The target was a polymerase nucleotidyl transferase domain-containing protein from Sulfuracidifex tepidarius, possibly represented by a single domain. Its site comprised a loop rich in proline and serine, the strand that follows it, and a nearby acidic loop. The binder was a helical minibinder of 92 residues. All structures and effects reported here came from computational prediction, and none was measured.

Target sequence: MSLKRQNNNLEEPISHMKNYQQGREKRSEERESEEVREYTSILCRGYSVILFGSRARNTNGPESDYDLLVIGKRCPPTPSSSAVDIHFVDLSSLERCVRDFDLVVIDAFYDGKLICDPLKVGGVRKLVMKRVEGLIRTENGWETV

Starting binder: HRRIYPVSPRDFLRRYAKNRLERFFFGIYSREELREILRNILRNPFGLDPNEVMSILFEVFRELKSEFKNSPDYRIFRRRYKEFAEVLDELL

Predicted starting complex, target first:
Amino acid sequence: MSLKRQNNNLEEPISHMKNYQQGREKRSEERESEEVREYTSILCRGYSVILFGSRARNTNGPESDYDLLVIGKRCPPTPSSSAVDIHFVDLSSLERCVRDFDLVVIDAFYDGKLICDPLKVGGVRKLVMKRVEGLIRTENGWETV
Amino acid sequence: HRRIYPVSPRDFLRRYAKNRLERFFFGIYSREELREILRNILRNPFGLDPNEVMSILFEVFRELKSEFKNSPDYRIFRRRYKEFAEVLDELL
Repeated sequence: MSLKRQNNNLEEPISHMKNYQQGREKRSEERESEEVREYTSILCRGYSVILFGSRARNTNGPESDYDLLVIGKRCPPTPSSSAVDIHFVDLSSLERCVRDFDLVVIDAFYDGKLICDPLKVGGVRKLVMKRVEGLIRTENGWETV
Repeated sequence: HRRIYPVSPRDFLRRYAKNRLERFFFGIYSREELREILRNILRNPFGLDPNEVMSILFEVFRELKSEFKNSPDYRIFRRRYKEFAEVLDELL
């Protein structure tokens, strides 16, 4: 009986481990991305949804979460994927959140990607741009000059 | 010594949820114990806005995920998330 050996030196097993691990990460990320799209398509029936954070800025790694600002009249259903971070804002509170400098709302409208907008809240971005006028964006948020 | 600070109903519920859900994600609580914990939270004993109760749960989840993500316990966290999501949906 002969054992089939695919790798006969030390570096080949290490190289195959890196390739296998990268392949698993890519398949996992693709599955998570699909799950997020399915979840947002359900949300888009009644919620305005903004993707923000590293995934929106394209600064993410493969295991980065999907930060979603979800705006509506009641809490959204729970996502099936643990990769989704829900930030819920009641529609009636949205403009107050801008006035009070809610960092999630500010960041989401500043450089987030509007996935869908059945509630027609896209105009809030103009309020956000006015609200941050004269501030500097830093690693810790927004600062005065 | 430590000063005693007033604790708002929101802060109290958040601390309770964080404490109990942390133990669940560590694997200490069963699915049935999770159900009882979530039922107690969702009954909203402090009369908060129902949307606020749910926002607290989402906040607690994000915080716990952040704490577990950089530890060997993250695999356990992900496995138990399925139970958390299923039980929460059953109660809503």

The binder faced the site with helices 3 and 4. Each variant was made from, and compared with, the best design up to that point, called the parent sequence. Residues belong to the binder unless labelled as the target's.

The first variant was Ser8→Thr + Leu88→Ala. Ser8 lay in a loop with no steady target contact, while Leu88, on helix 4, packed against target Thr78. Predicted affinity rose, and this became the parent sequence. Thr8 stayed off the interface, Ala88 only grazed target Thr78, and Asp49 no longer sat near the like charge of target Asp90. Relief of that repulsion may have helped, but neither swap was tested alone.

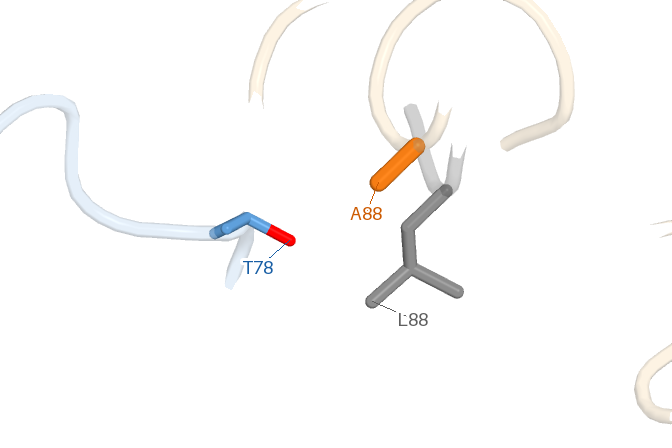
Leu88→Ala beside target Thr78, with the old side chain in gray, the new one in orange and the target in blue. The close-ups each come from a single predicted structure, whose polar contacts are dashed; a bond that most other predictions lack is treated as absent in the text.

Arg62→Ser changed a helix 3 residue that lay against target Asp85 and His87 and hydrogen-bonded to the backbone of target Ile86. Predicted binding was sharply reduced. Serine only brushed target Asp85, probably being too short to engage the strand.

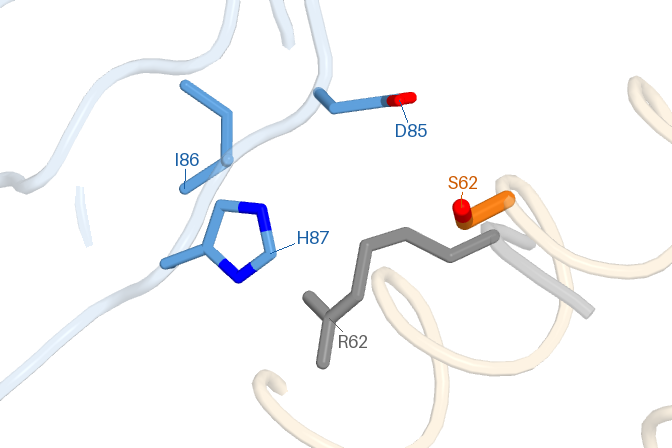
Arg62→Ser with target Asp85, Ile86 and His87.

In Lys65→Leu + Asp89→Tyr, the original helix 3 lysine formed salt bridges with target Asp65 and Asp85 and a hydrogen bond to the backbone of target Ser82. Asp89, on helix 4, had marginal contact with target Thr78. The variant ranked far lower and could not be placed reliably on the target. Leucine cannot pair with acidic groups, a plausible cause, although the tyrosine may have contributed.

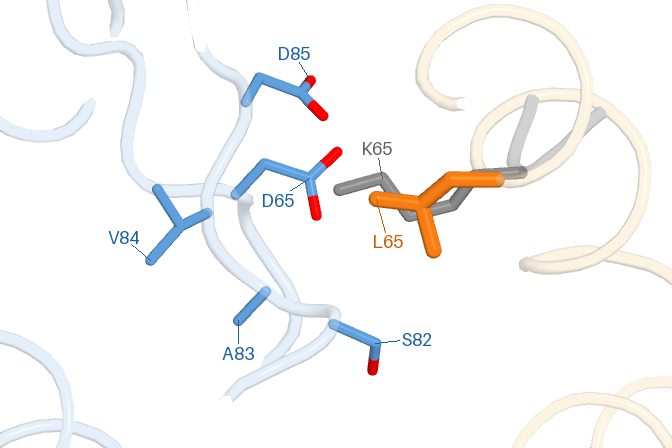
Lys65→Leu, overlaid on the parent's pose, with target Asp65, Ser82 and Asp85.

Tyr81→Val replaced a helix 4 residue that hydrogen-bonded to the backbone of target Pro79 and rested on target Ser81 and Ser82. Predicted affinity fell steeply, and the binding arrangement became uncertain. Valine presumably lacked both the reach and the hydrogen-bond donor that this loop accommodated.

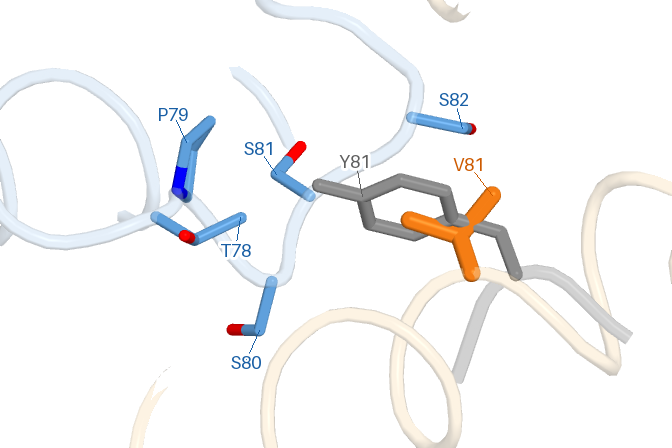
Tyr81→Val with the target loop from Thr78 to Ser82.

Tyr81→Ser + Asp89→Tyr altered the same loop-contacting tyrosine, along with the aspartate at the edge of target Thr78. This was a much poorer predicted binder, again without a dependable model of the complex. Serine retained a hydroxyl but probably held it too far from the loop; the second swap confounded that reading.

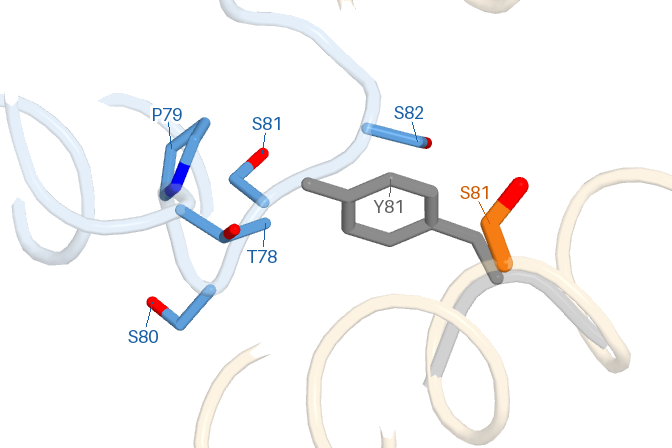
Tyr81→Ser, overlaid on the parent's pose, with target Thr78 to Ser82.

Ser55→Phe + Arg62→His combined two changes on helix 3, where Ser55 skimmed target Cys75 and Phe88 and Arg62 engaged the strand. Predicted affinity was far lower, and no clear binding mode emerged. Histidine is shorter than arginine and mostly neutral, and phenylalanine may have crowded the interface, so either could have been responsible.

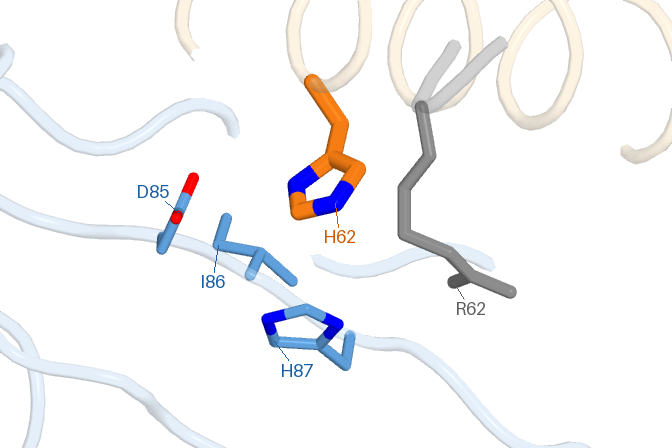
Arg62→His with target Asp85, Ile86 and His87.

Asp89→Asn changed only the residue in glancing contact with target Thr78. Predicted binding was improved, and the swap entered the parent sequence. Asn89 packed against target Thr78 and hydrogen-bonded to its backbone. An amide can donate a hydrogen bond to a backbone carbonyl, whereas a similarly sized carboxylate cannot, which likely explained the gain.

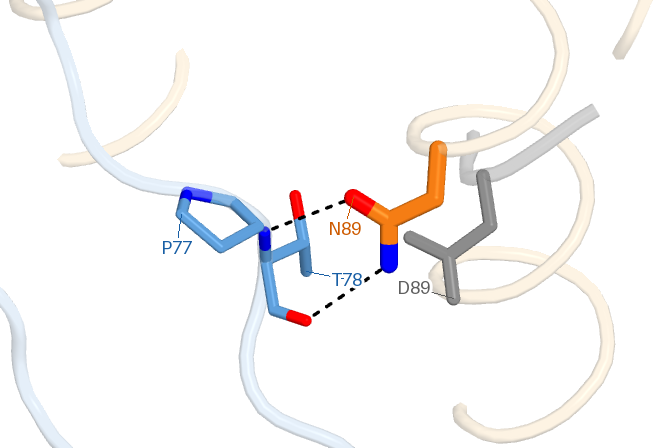
Asp89→Asn with target Pro77 and Thr78.

Next came Lys69→Arg + Tyr81→Lys. Lys69, on helix 3, formed a salt bridge with target Asp65 and a hydrogen bond to the backbone of target Glu63, while Tyr81 now covered target Pro79 to Ser82. The variant ranked lower. Arg69 kept only the salt bridge. Lys81 preserved the hydrogen bond to target Pro79 but packed only on target Ser82. Phe77 and Ala85 gained packing along the loop, while Arg78 lost a salt bridge to target Glu32. A flexible chain may have been an incomplete substitute for the flat ring.

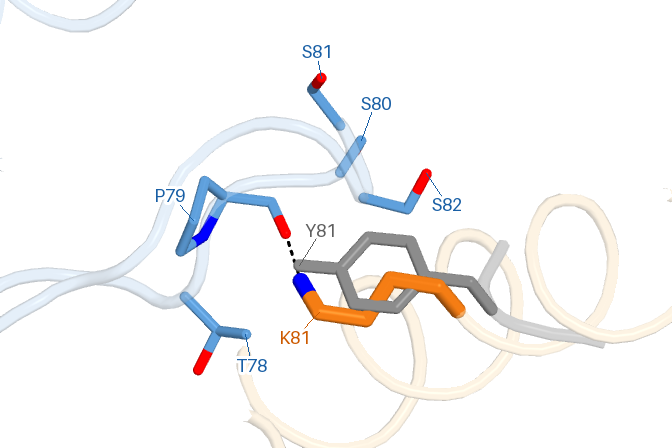
Tyr81→Lys with target Thr78 to Ser82.

Ser55→Arg + Phe84→Ile replaced the serine bordering target Cys75 and Phe88 and a helix 4 ring that lay against target Thr78. Predicted affinity fell substantially. The binder shifted, and neither new residue held a steady contact. Phe61 left target Ser82, Arg78 left target Glu32, and Tyr81 stopped packing on target Pro79. The long arginine may have fitted poorly, but the swaps were not separated.

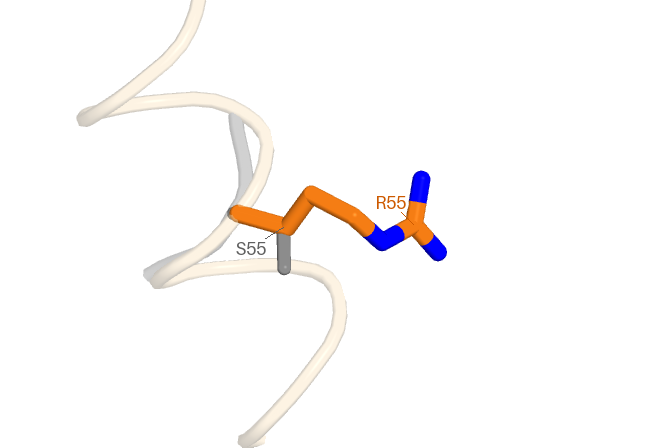
Ser55→Arg, with the parent overlaid on the variant's pose and no target residue near enough to draw.

Ala85→Leu enlarged a helix 4 residue that lightly touched target Thr78 and Pro79. It ranked far lower, with no trustworthy placement on the target. The light contact had probably reflected a tight space where leucine could not fit.

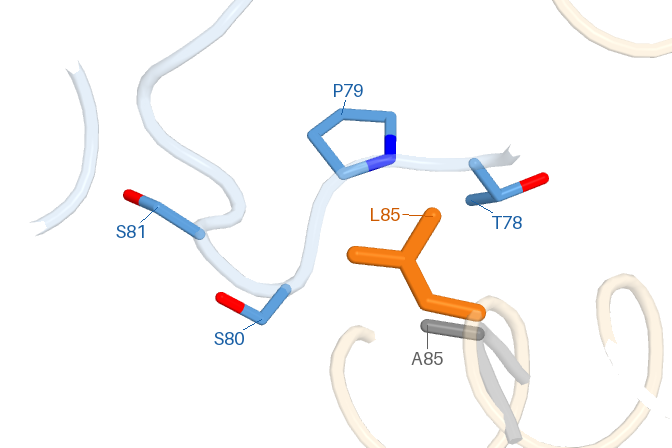
Ala85→Leu, overlaid on the parent's pose, with target Thr78 to Ser81.

In Phe58→Leu + Lys69→Tyr, the helix 3 phenylalanine had packed on target Cys75, Pro76 and Ile86, and the lysine had engaged target Glu63 and Asp65. Predicted binding was greatly reduced, and the complex was poorly defined. Less coverage of the hydrophobic patch, loss of a positive charge, or both could account for this.

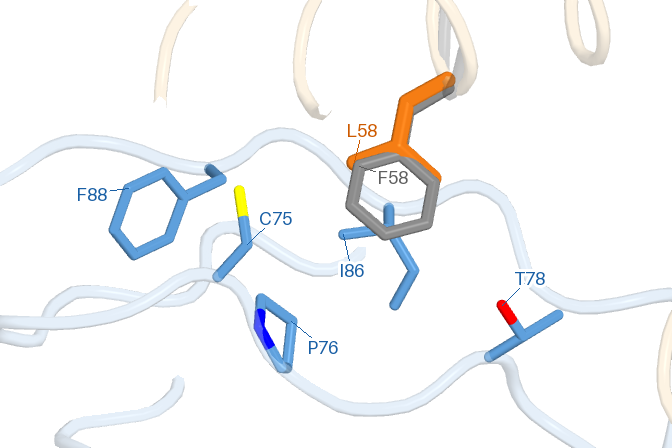
Phe58→Leu, overlaid on the parent's pose, with target Cys75, Pro76 and Ile86.

Phe77→Thr + Arg78→Asn altered neighbours on helix 4, the first grazing target Ser82 and the second forming a salt bridge with target Glu32. The result was a far poorer predicted binder whose position was unresolved. Asparagine could not supply the salt bridge, and replacing an aromatic ring with threonine may have disturbed the helix or its packing.

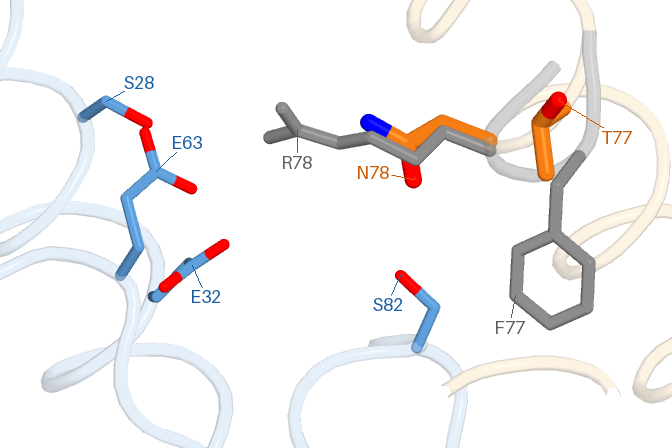
Phe77→Thr + Arg78→Asn, overlaid on the parent's pose, with target Ser28, Glu32, Glu63 and Ser82.

Arg62→Tyr put an aromatic ring in place of the arginine spanning target Asp85 to His87. Predicted affinity was much lower. Tyr62 packed on target Asp85 and Ile86 and kept the backbone hydrogen bond, but missed target His87. Asn51, also on helix 3, lost its hydrogen bonds to the backbone of target Lys73 and Cys75 and its packing on target Phe88. The rigid, neutral ring may have changed how the whole helix sat.

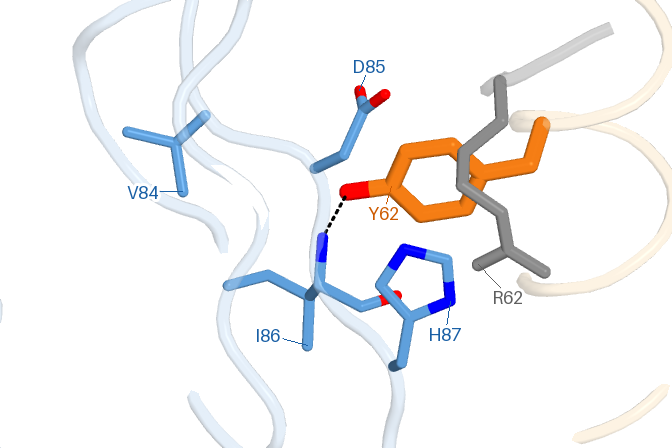
Arg62→Tyr with target Val84 to His87.

Arg62→Asp reversed the charge at the same strand-facing position. The variant ranked far below the parent sequence. Asp62 made none of the arginine's contacts and sat near the like charge of target Asp85. Together, the swaps here suggested that both length and positive charge mattered.

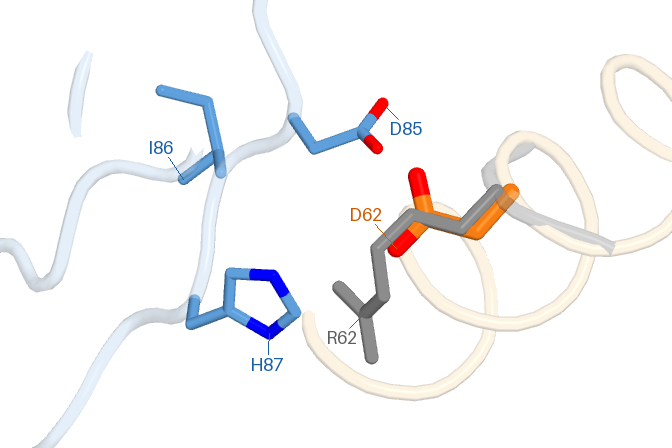
Arg62→Asp with target Asp85, Ile86 and His87.

Phe61→Ala + Lys65→Glu removed a helix 3 ring resting on target Ser82 and the lysine that bridged target Asp65 and Asp85. Predicted affinity fell heavily. The binder adopted a different pose, in which neither new residue made steady contact. Repulsion between glutamate and the target's aspartates was a likely factor, though the lost ring could also have mattered.

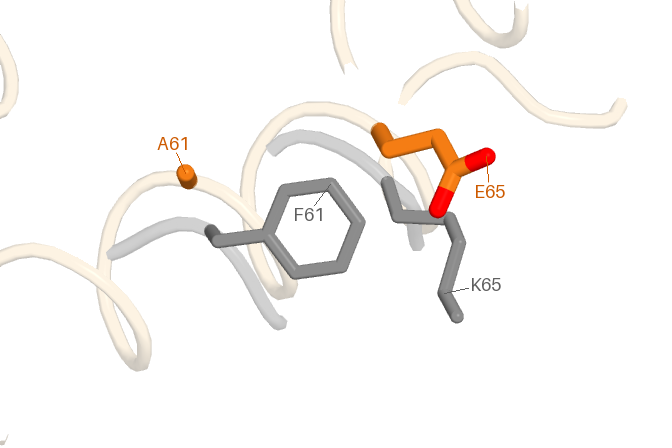
Phe61→Ala + Lys65→Glu, with the parent overlaid on the variant's pose and no target residue near enough to draw.

Lys69→Arg + Lys82→Arg exchanged the lysine contacting target Glu63 and Asp65 and a helix 4 lysine with no steady partner. This was a better predicted binder and became the parent sequence. Arg69 kept the salt bridge to target Asp65 but not the backbone hydrogen bond, and Arg82 made no steady contact, so the contacts did not explain the gain. The result did suggest that Tyr81→Lys had been the liability in the earlier variant containing Arg69.

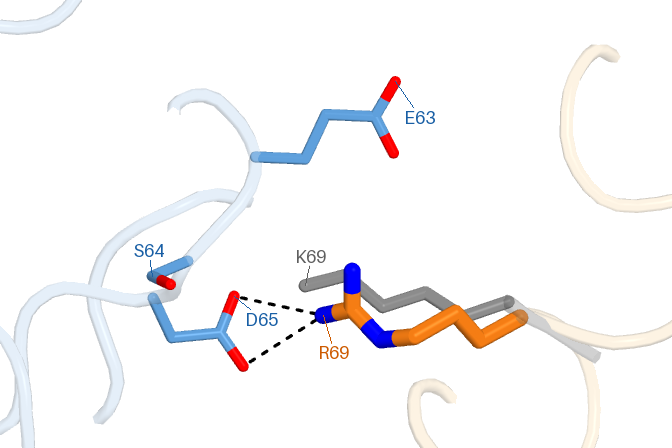
Lys69→Arg with target Glu63, Ser64 and Asp65.

Arg10→Glu reversed a charge on helix 1, at a position without steady target contact. Predicted binding was reduced. Glu10 also stayed clear of the target, leaving no direct explanation, although an effect on overall charge or the binder's fold was possible.

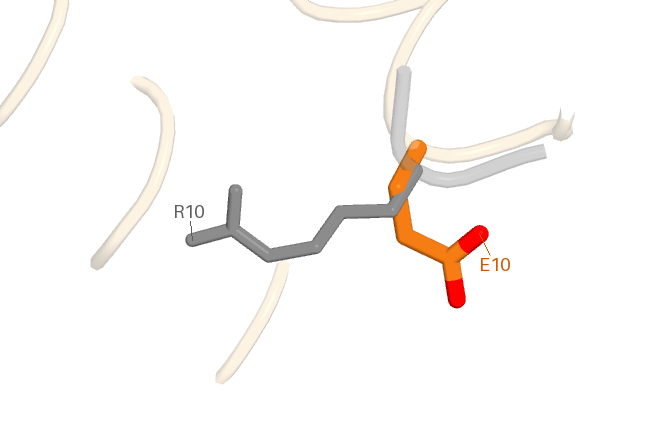
Arg10→Glu, with no target residue near enough to draw.

Tyr81→His + Asn89→Tyr changed the residues that hydrogen-bonded to the backbone of target Pro79 and Thr78, respectively. The variant ranked much lower. His81 bonded instead to the backbone of target Ser80 and packed only on target Ser82, while Tyr89 made no steady contact. Phe77 replaced Phe61 against target Ser82, and Arg82 gained a salt bridge to target Glu35. These gains apparently did not offset the looser hold on the loop.

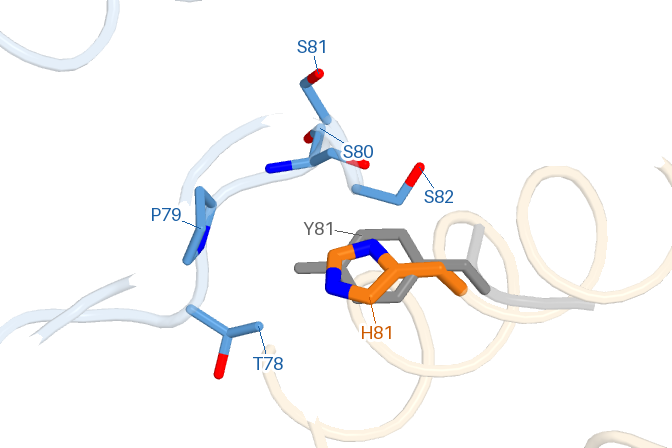
Tyr81→His with target Thr78 to Ser82.

Phe58→Trp + Phe84→Val altered the ring covering target Cys75, Pro76 and Ile86 and the ring against target Thr78. Predicted affinity rose, and both swaps were kept. Trp58 retained the hydrophobic contacts and extended to target Thr78, adding packing and a hydrogen bond, while Val84 made no steady contact. Asn51 gained packing on target Cys75 and Asn89 on target Pro77, and Arg82 paired with target Glu35. Packing was lost between Phe61 and target Ser82 and between Tyr81 and target Pro79. The smaller valine may have made room for the indole, but neither swap was isolated.

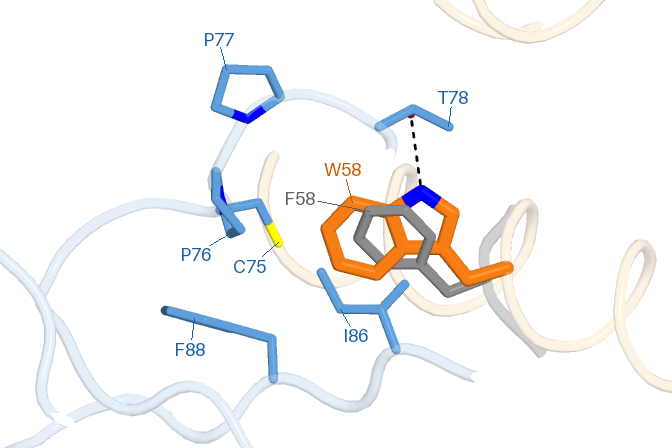
Phe58→Trp with target Cys75 to Thr78, Ile86 and Phe88.

That variant was the best design overall, ranking far higher than the starting binder with a confidently predicted interface. It carried Ser8→Thr + Phe58→Trp + Lys69→Arg + Lys82→Arg + Phe84→Val + Leu88→Ala + Asp89→Asn.

Final binder: HRRIYPVTPRDFLRRYAKNRLERFFFGIYSREELREILRNILRNPFGLDPNEVMSILWEVFRELKSEFRNSPDYRIFRRRYREVAEVANELL

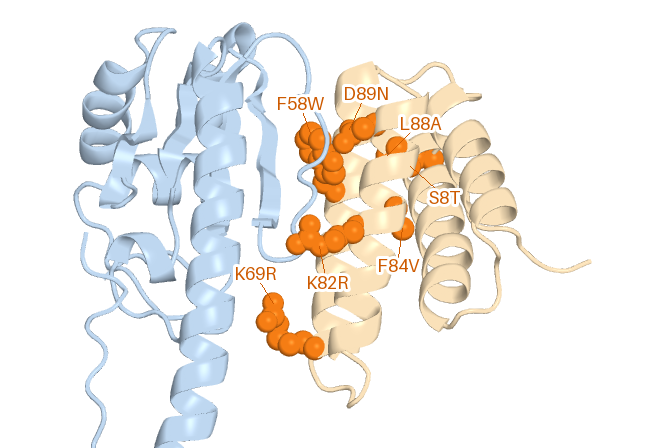
The final complex, with the target in pale blue, the binder in pale orange and the side chains that differ from the start as orange spheres.

On helix 3, the predictions favored a large aromatic residue at 58 over target Cys75, Pro76 and Ile86, with tryptophan favored alongside valine at 84. They also favored long, positive side chains facing the strand and acidic loop: Arg62 across target Asp85 to His87, Lys65 between target Asp65 and Asp85, and Arg69 at target Asp65 and, in the final model, the backbone of target Glu63. Asn51 and Met54 contacted target Cys75 but were never varied.

On helix 4, the predictions favored Tyr81 and Asn89 for hydrogen bonds to the target loop's backbone, with a small residue at 85. Arg78 and Arg82 paired with target Glu32 and Glu35, though their individual value was not established, and Arg75 remained near the like charge of target Arg24. The predictions argued against replacing Arg62 or Tyr81, adding bulk at 85, or making position 10 acidic. On the weaker evidence of paired swaps, they also disfavored bulk at 55, tyrosine at 89, and loss of positive charge at 65, 69 or 78.